# Designing a minibinder against the N-acetyltransferase GCN5

The target is the N-acetyltransferase GCN5, with this sequence: MNLQLRTITKENYEAISLLEVFEEQEDFVASNTWSLLEAAYNKEYVTRGIYLDDTPVGFFMWVPKSDNTVAIWRFMIDKSHQNHGIGRQAMALALAEIKQDNSLQAIEICYNPKNSVAKSFYSSFGFQEIGLDEDDEEMLAMMYL

The starting binder is: MDKFLRRMAEIAIEYGLDEDTEEGREEIKRQLAENGIDTSNEEVTDMLINIIFAAAKKLAKQQ

Binding has not been measured here; every structure and outcome below is a computed prediction.

## Helix 3 and the amino terminus

With N50S in place, the binder is predicted to underperform the starting design, which remains the current lead. In the binder's helix 3, Asn50 hydrogen bonds to target Tyr13 and lies against both Tyr13 and Glu14. The serine variant cannot be placed on the target with confidence. Serine can also form hydrogen bonds, but it may be too short to reach the tyrosine.

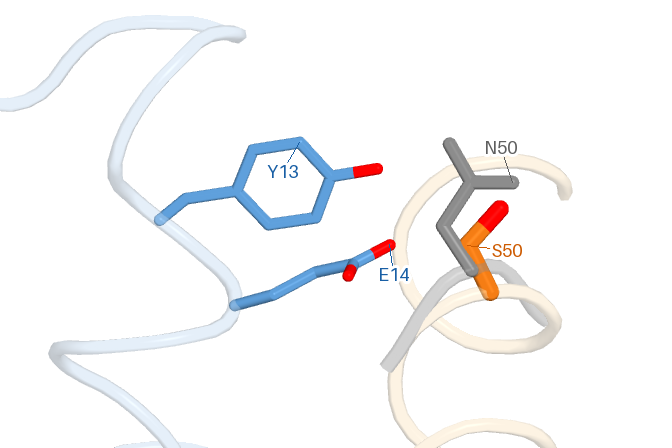
N50S beside target Tyr13 and Glu14, with the old side chain in gray, the new one in orange and target residues in blue. In every panel, a dashed line is a polar contact in that particular model; some don't hold up in repeat predictions, and the text doesn't count them.

The L5I, I51T and A54L variant, modelled in complex with the target, is seemingly a weaker binder, and is set aside. In the current lead, binder Ile51 nestles against target Tyr13, Ser17 and Thr33, binder Ala54 meets target Glu14, and binder Leu5 grazes target Leu18 and Thr33. The variant has no reliable pose. Threonine may fill the isoleucine's site poorly, or a leucine at 54 may crowd the surface, but we cannot separate the three mutations.

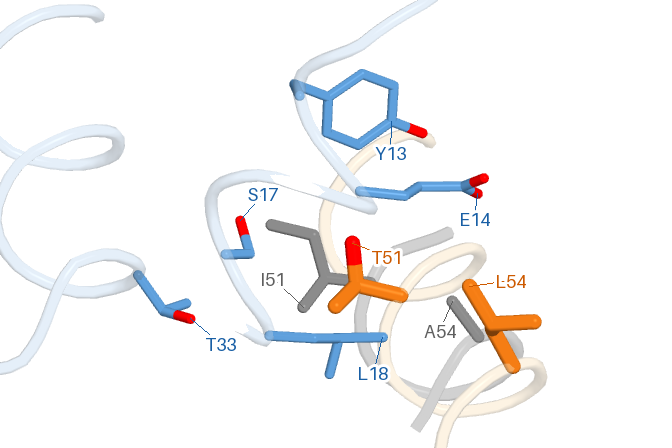
I51T and A54L with target Tyr13, Glu14, Ser17, Leu18 and Thr33.

If we introduce L5Y alone, what we see is looser predicted binding, so leucine stays. The light contact of this helix 1 residue with target Leu18 and Thr33 might suggest room to grow, yet with tyrosine the binder's placement becomes uncertain. Perhaps the gap cannot take a rigid ring with a polar tip.

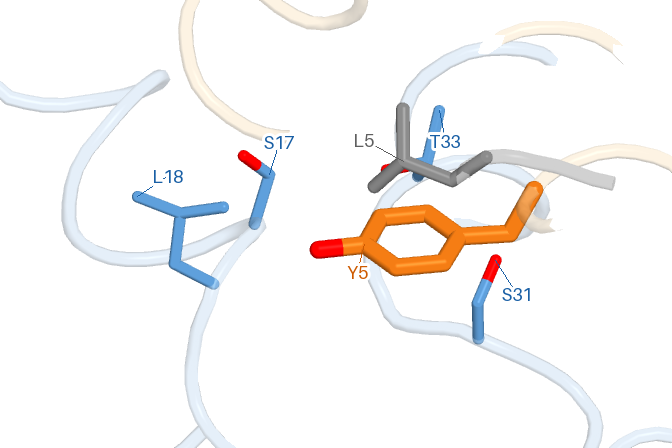
L5Y with target Ser17, Leu18, Ser31 and Thr33.

The thing to know about K3P is that it strengthens the predicted interaction, and this design becomes the current lead. Neither lysine nor proline keeps up any contact with the target, so the contacts do not explain the gain. Position 3 opens the binder's helix 1, a place where proline is often comfortable, and its ring may steady the neighbouring backbone.

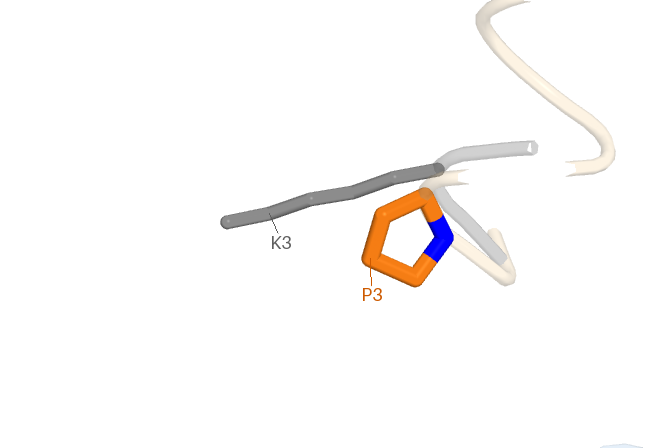
K3P in helix 1, with no target residue near enough to draw.

Probably, D2E, F4H and A54T together leave the binder holding the target far less tightly, going by the prediction, and none is kept. In the current lead, binder Asp2 hydrogen bonds to target Ser31 and Trp34, and binder Phe4 rests on that same tryptophan. Binder Ala54 only brushes target Glu14 and Leu18. No convincing complex emerges for the variant. A longer acid could misplace the hydrogen bonds, histidine offers a more polar ring, and threonine adds bulk; any of these might contribute.

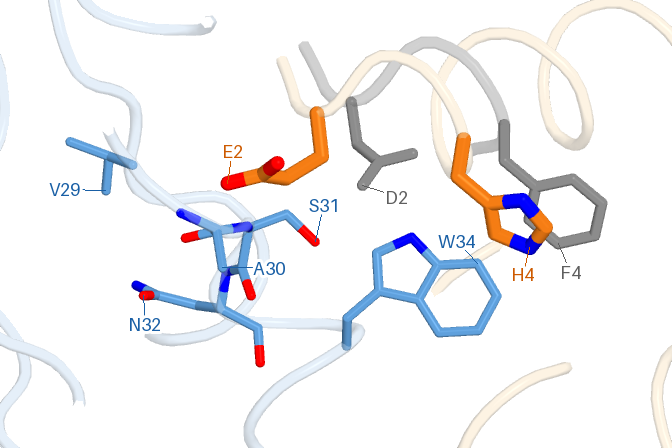
D2E and F4H laid onto the earlier design's pose, with target Val29, Ala30, Ser31, Asn32 and Trp34.

## Helix 2 and the approach to target Tyr41

For the K29A variant, predicted affinity stays about level with the current lead, which is retained. Neither side chain at this helix 2 position engages the target in a lasting way, so trimming the lysine presumably takes little from the interface.

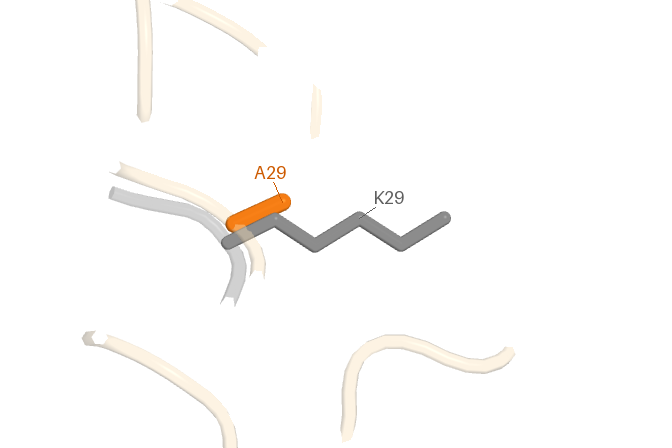
K29A in helix 2, with no target residue within drawing range.

With D38M in place, the modelled binder appears to fall far short of the current lead, and the mutation is dropped. Binder Asp38 sits in a loop and only skims target Tyr41. Methionine could in principle cover more of that ring, but the variant finds no dependable position on the target.

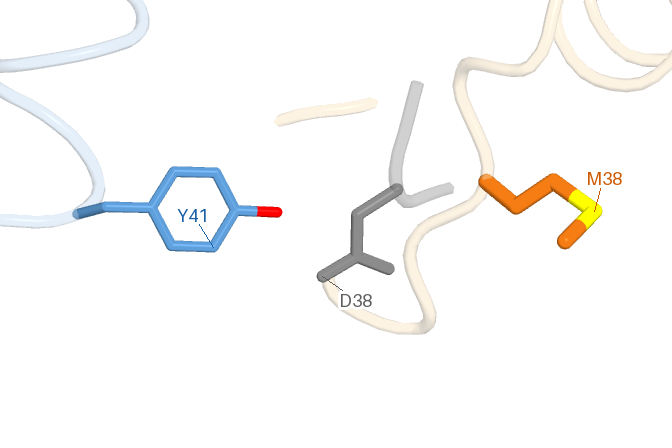
D38M beside target Tyr41.

The D38W variant, modelled on the target, is seemingly a much weaker binder too, so Asp38 stays. Again the glancing contact with target Tyr41 gives way to an uncertain pose. Since both a flexible and an aromatic hydrophobe do badly, I suspect that the aspartate's small size or polarity supports the binder's loop. Its slight contact hardly accounts for such losses.

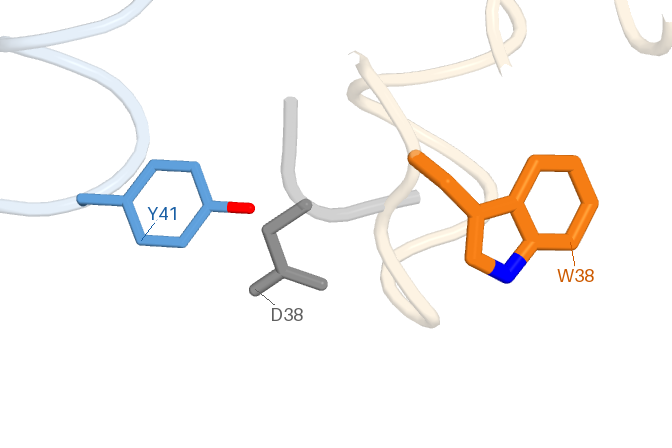
D38W beside target Tyr41.

If we introduce E43D, we see roughly steady predicted binding, and the current lead stands. Neither acid at this helix 3 position holds a contact with the target. Further along, binder Asn50 stops leaning on target Glu14, apparently at little cost.

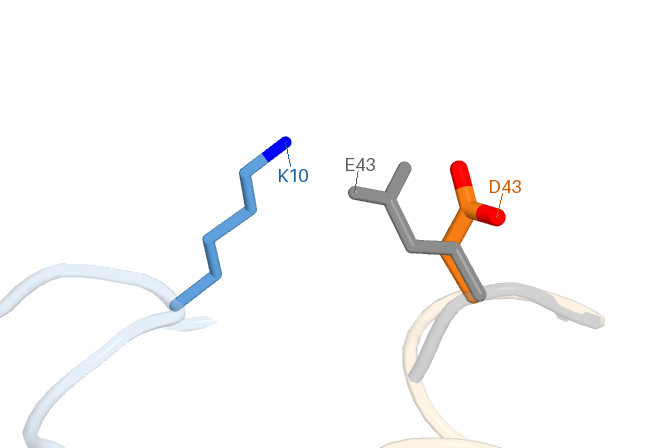
E43D with target Lys10.

The thing to know about D20N, N41H and V44P is that together they greatly strengthen the predicted interaction, and all three pass into the current lead. Binder position 20 has no persistent target contact before or after. Binder His41 lies against target Tyr41, as the asparagine did, and binder Pro44 takes over the valine's seat on target Ala40 and Tyr41.

The contacts change elsewhere: binder Met47 gains target Leu36, binder Ala54 settles against target Glu14, and binder Asp2 gives up its hydrogen bond to target Ser31. Proline near the start of helix 3 may adjust how the helix sits, and histidine may offer the tyrosine a broader face, but the credit belongs to the set.

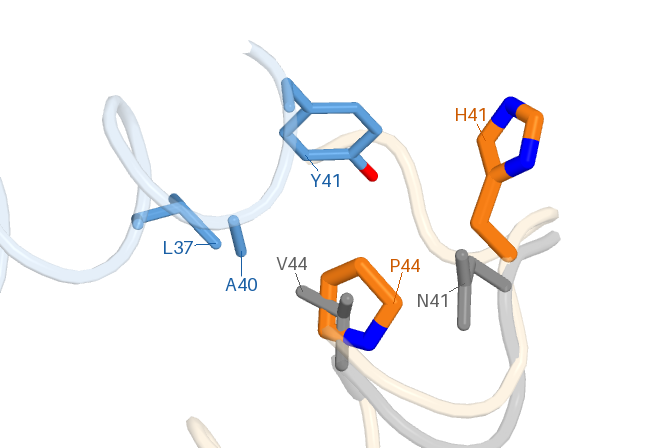
V44P and N41H with target Leu37, Ala40 and Tyr41.

## The face of helix 3 and the loops

Probably, D2A, H41D and A55D leave the modelled binder attached far less tightly, and the design is discarded. In the current lead, binder Asp2 touches target Ser31 and hydrogen bonds to target Trp34, binder His41 meets target Tyr41, and binder Ala55 just reaches target Leu18. The variant yields no trustworthy pose. It removes a hydrogen-bonding group, swaps a ring for a small acid and puts a charge near a leucine, each a plausible cost.

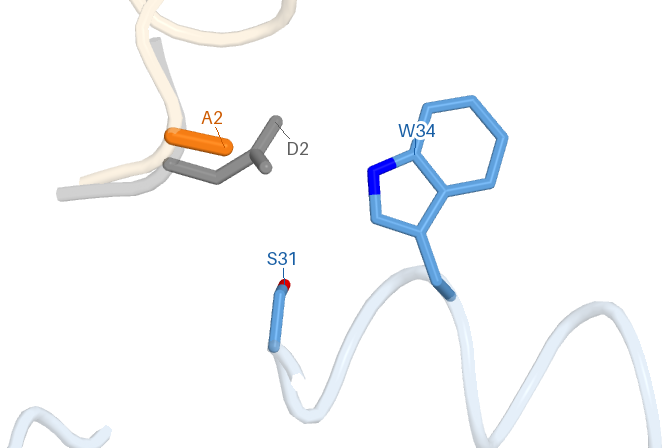
D2A superposed on the earlier design's pose, with target Ser31 and Trp34.

For the M47L variant, computed affinity falls sharply, and methionine is kept. Binder Met47 spans target Tyr13, Leu36 and Leu37, tying together two helical stretches of the target. Leucine keeps Tyr13 and Leu36 but loses Leu37. Hydrophobicity alone therefore seems insufficient here: the site probably needs the reach and flexibility of methionine's unbranched chain.

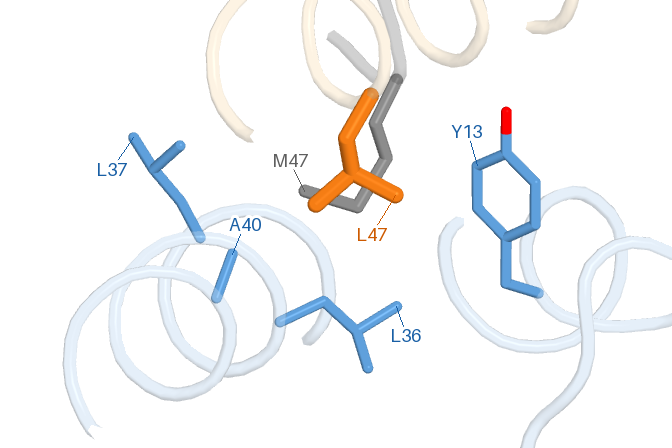
M47L among target Tyr13, Leu36, Leu37 and Ala40.

With P44F in place, the binder is expected to underperform the current lead by a wide margin, so proline remains. Binder Pro44 fits against target Ala40 and Tyr41, whereas the phenylalanine variant has no well-defined placement. Valine and proline both sit on this patch, which suggests that it accepts a compact side chain and lacks room for a large ring.

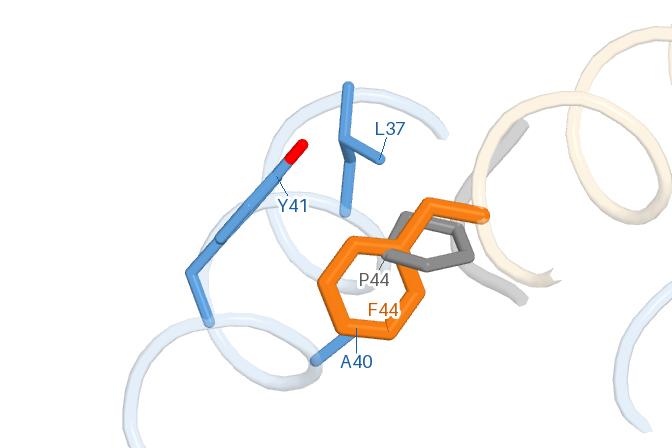
P44F with target Leu37, Ala40 and Tyr41.

The A54V variant, modelled in the complex, looks a far weaker binder and is not taken forward. Binder Ala54 lies against target Glu14, and just two added methyl groups leave the pose unresolved. Leucine and threonine here also belonged to poorer designs, though with other mutations alongside. A tight approach that leaves little room for anything beyond alanine would fit all three results.

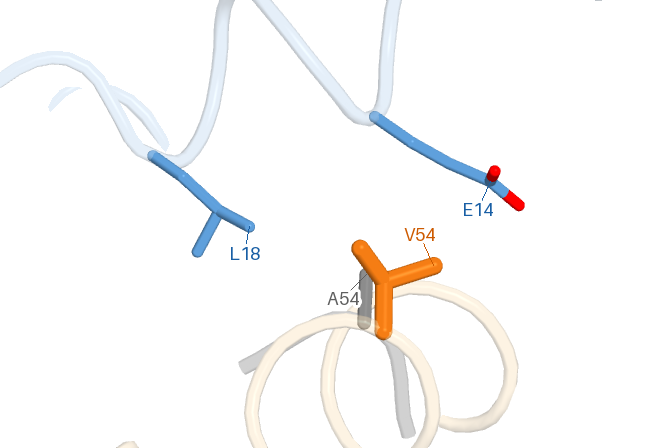
A54V with target Glu14 and Leu18.

## Around target Tyr13, Glu14 and Trp34

If we introduce E19R, what we see is much tighter predicted binding, and this design takes over as the current lead. Glu19, in a binder loop, had no stable partner on the target; Arg19 forms a salt bridge with target Glu14. The likely reason for the gain is that a long, positive side chain can reach an acid that the glutamate would, if anything, have repelled.

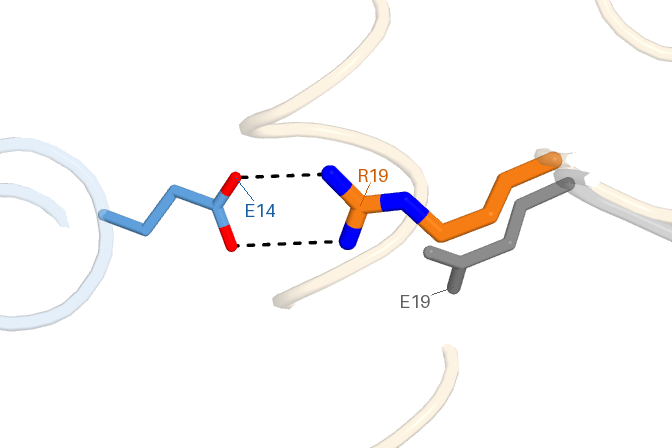
E19R with target Glu14.

The thing to know about N50M is that it weakens the computed interaction, so asparagine is retained. Binder Asn50 both presses against target Tyr13 and hydrogen bonds to it, while methionine makes only glancing contact with target Tyr13 and Glu14. Taken with the serine result, this suggests that the position needs a polar group held at a particular distance from the backbone.

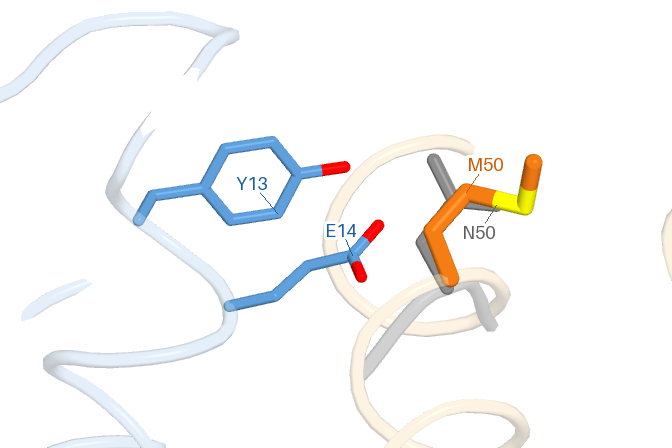
N50M with target Tyr13 and Glu14.

Probably, M1L, F4N and I37Y leave the binder with a far looser predicted grip, and they are not adopted. Binder Met1 makes a backbone hydrogen bond to target Glu26, whereas Leu1 merely brushes target Glu20 and Thr33. Binder Phe4 and Ile37 both rest on target Trp34, and neither replacement holds any target contact. Binder Asp2, though unchanged, also loses its hold on target Ser31 and Trp34. Binder Leu5 gains contact with target Thr33, apparently too little to compensate. Loss of the cluster around the tryptophan is the likely cause, though no single mutation can be blamed.

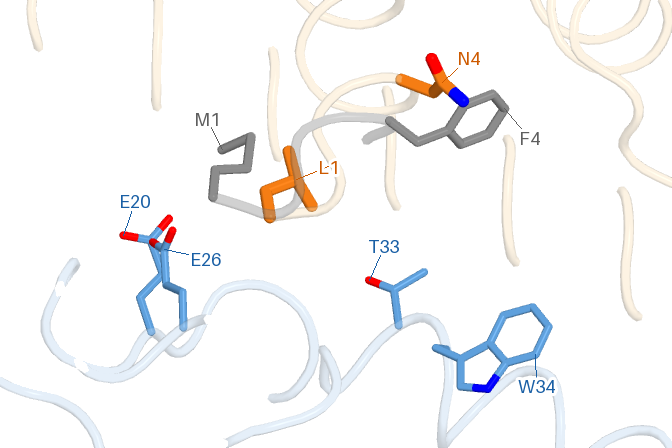
M1L and F4N with target Glu20, Glu26, Thr33 and Trp34.

For the K29A, D46E and K57E variant, predicted affinity stays about level, and the current lead is unchanged. Binder positions 29 and 57 have no sustained target contact in either form, and the longer Glu46 only just reaches target Tyr13. Changes of charge away from the contact surface seem to matter little in this combination.

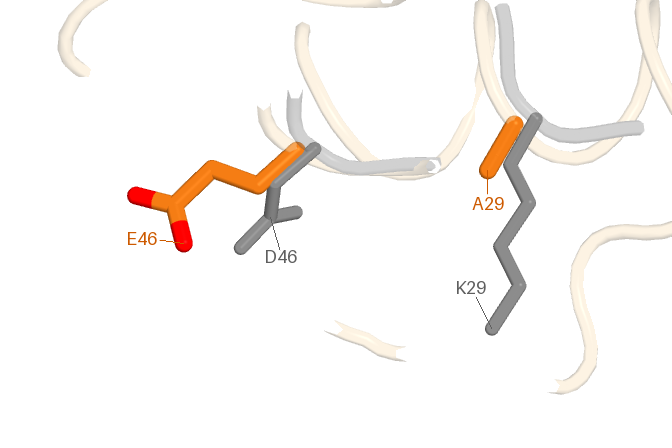
D46E and K29A, with no target residue close enough to show.

## What the target asks of a binder

The best design overall carries K3P, E19R, D20N, N41H and V44P. It is predicted to bind far better than the starting design, with a confidently modelled interface.

Its sequence is: MDPFLRRMAEIAIEYGLDRNTEEGREEIKRQLAENGIDTSHEEPTDMLINIIFAAAKKLAKQQ

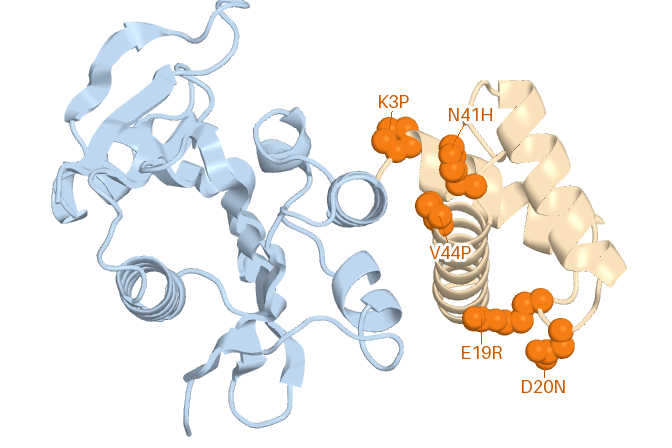
The final complex, with the target in pale blue, the binder in pale orange and side chains that differ from the start as orange spheres.

The predictions favor an interface built on the binder's helix 3, with side chains closely matched in size to their sites. Compact Pro44 sits on target Ala40 and Tyr41, and long, flexible Met47 reaches target Tyr13, Leu36 and Leu37. Polar Asn50 hydrogen bonds to target Tyr13, hydrophobic Ile51 covers target Tyr13, Ser17 and Thr33, and small Ala54 lies close against target Glu14. Binder Lys58, never varied, forms a salt bridge with target Glu20 and hydrogen bonds to the backbone of target Leu18.

Around that helix, the models favor a long positive side chain at binder position 19 to pair with target Glu14, and an intact cluster of binder Asp2, Phe4 and Ile37 giving target Trp34 both a hydrogen bond and hydrophobic cover. Binder His41 against target Tyr41 is favored as part of a set with Asn20 and Pro44. Binder Pro3 and Asp38 are also worth keeping despite little or no direct contact, perhaps because they shape the backbone.

The predictions argue against a large ring at binder position 5 or 44, extra bulk at 54, large hydrophobes at 38, leucine at 47, and serine or methionine at 50. Binder positions 29, 43, 46 and 57 tolerate the mutations tried and look like the safest places for further variation.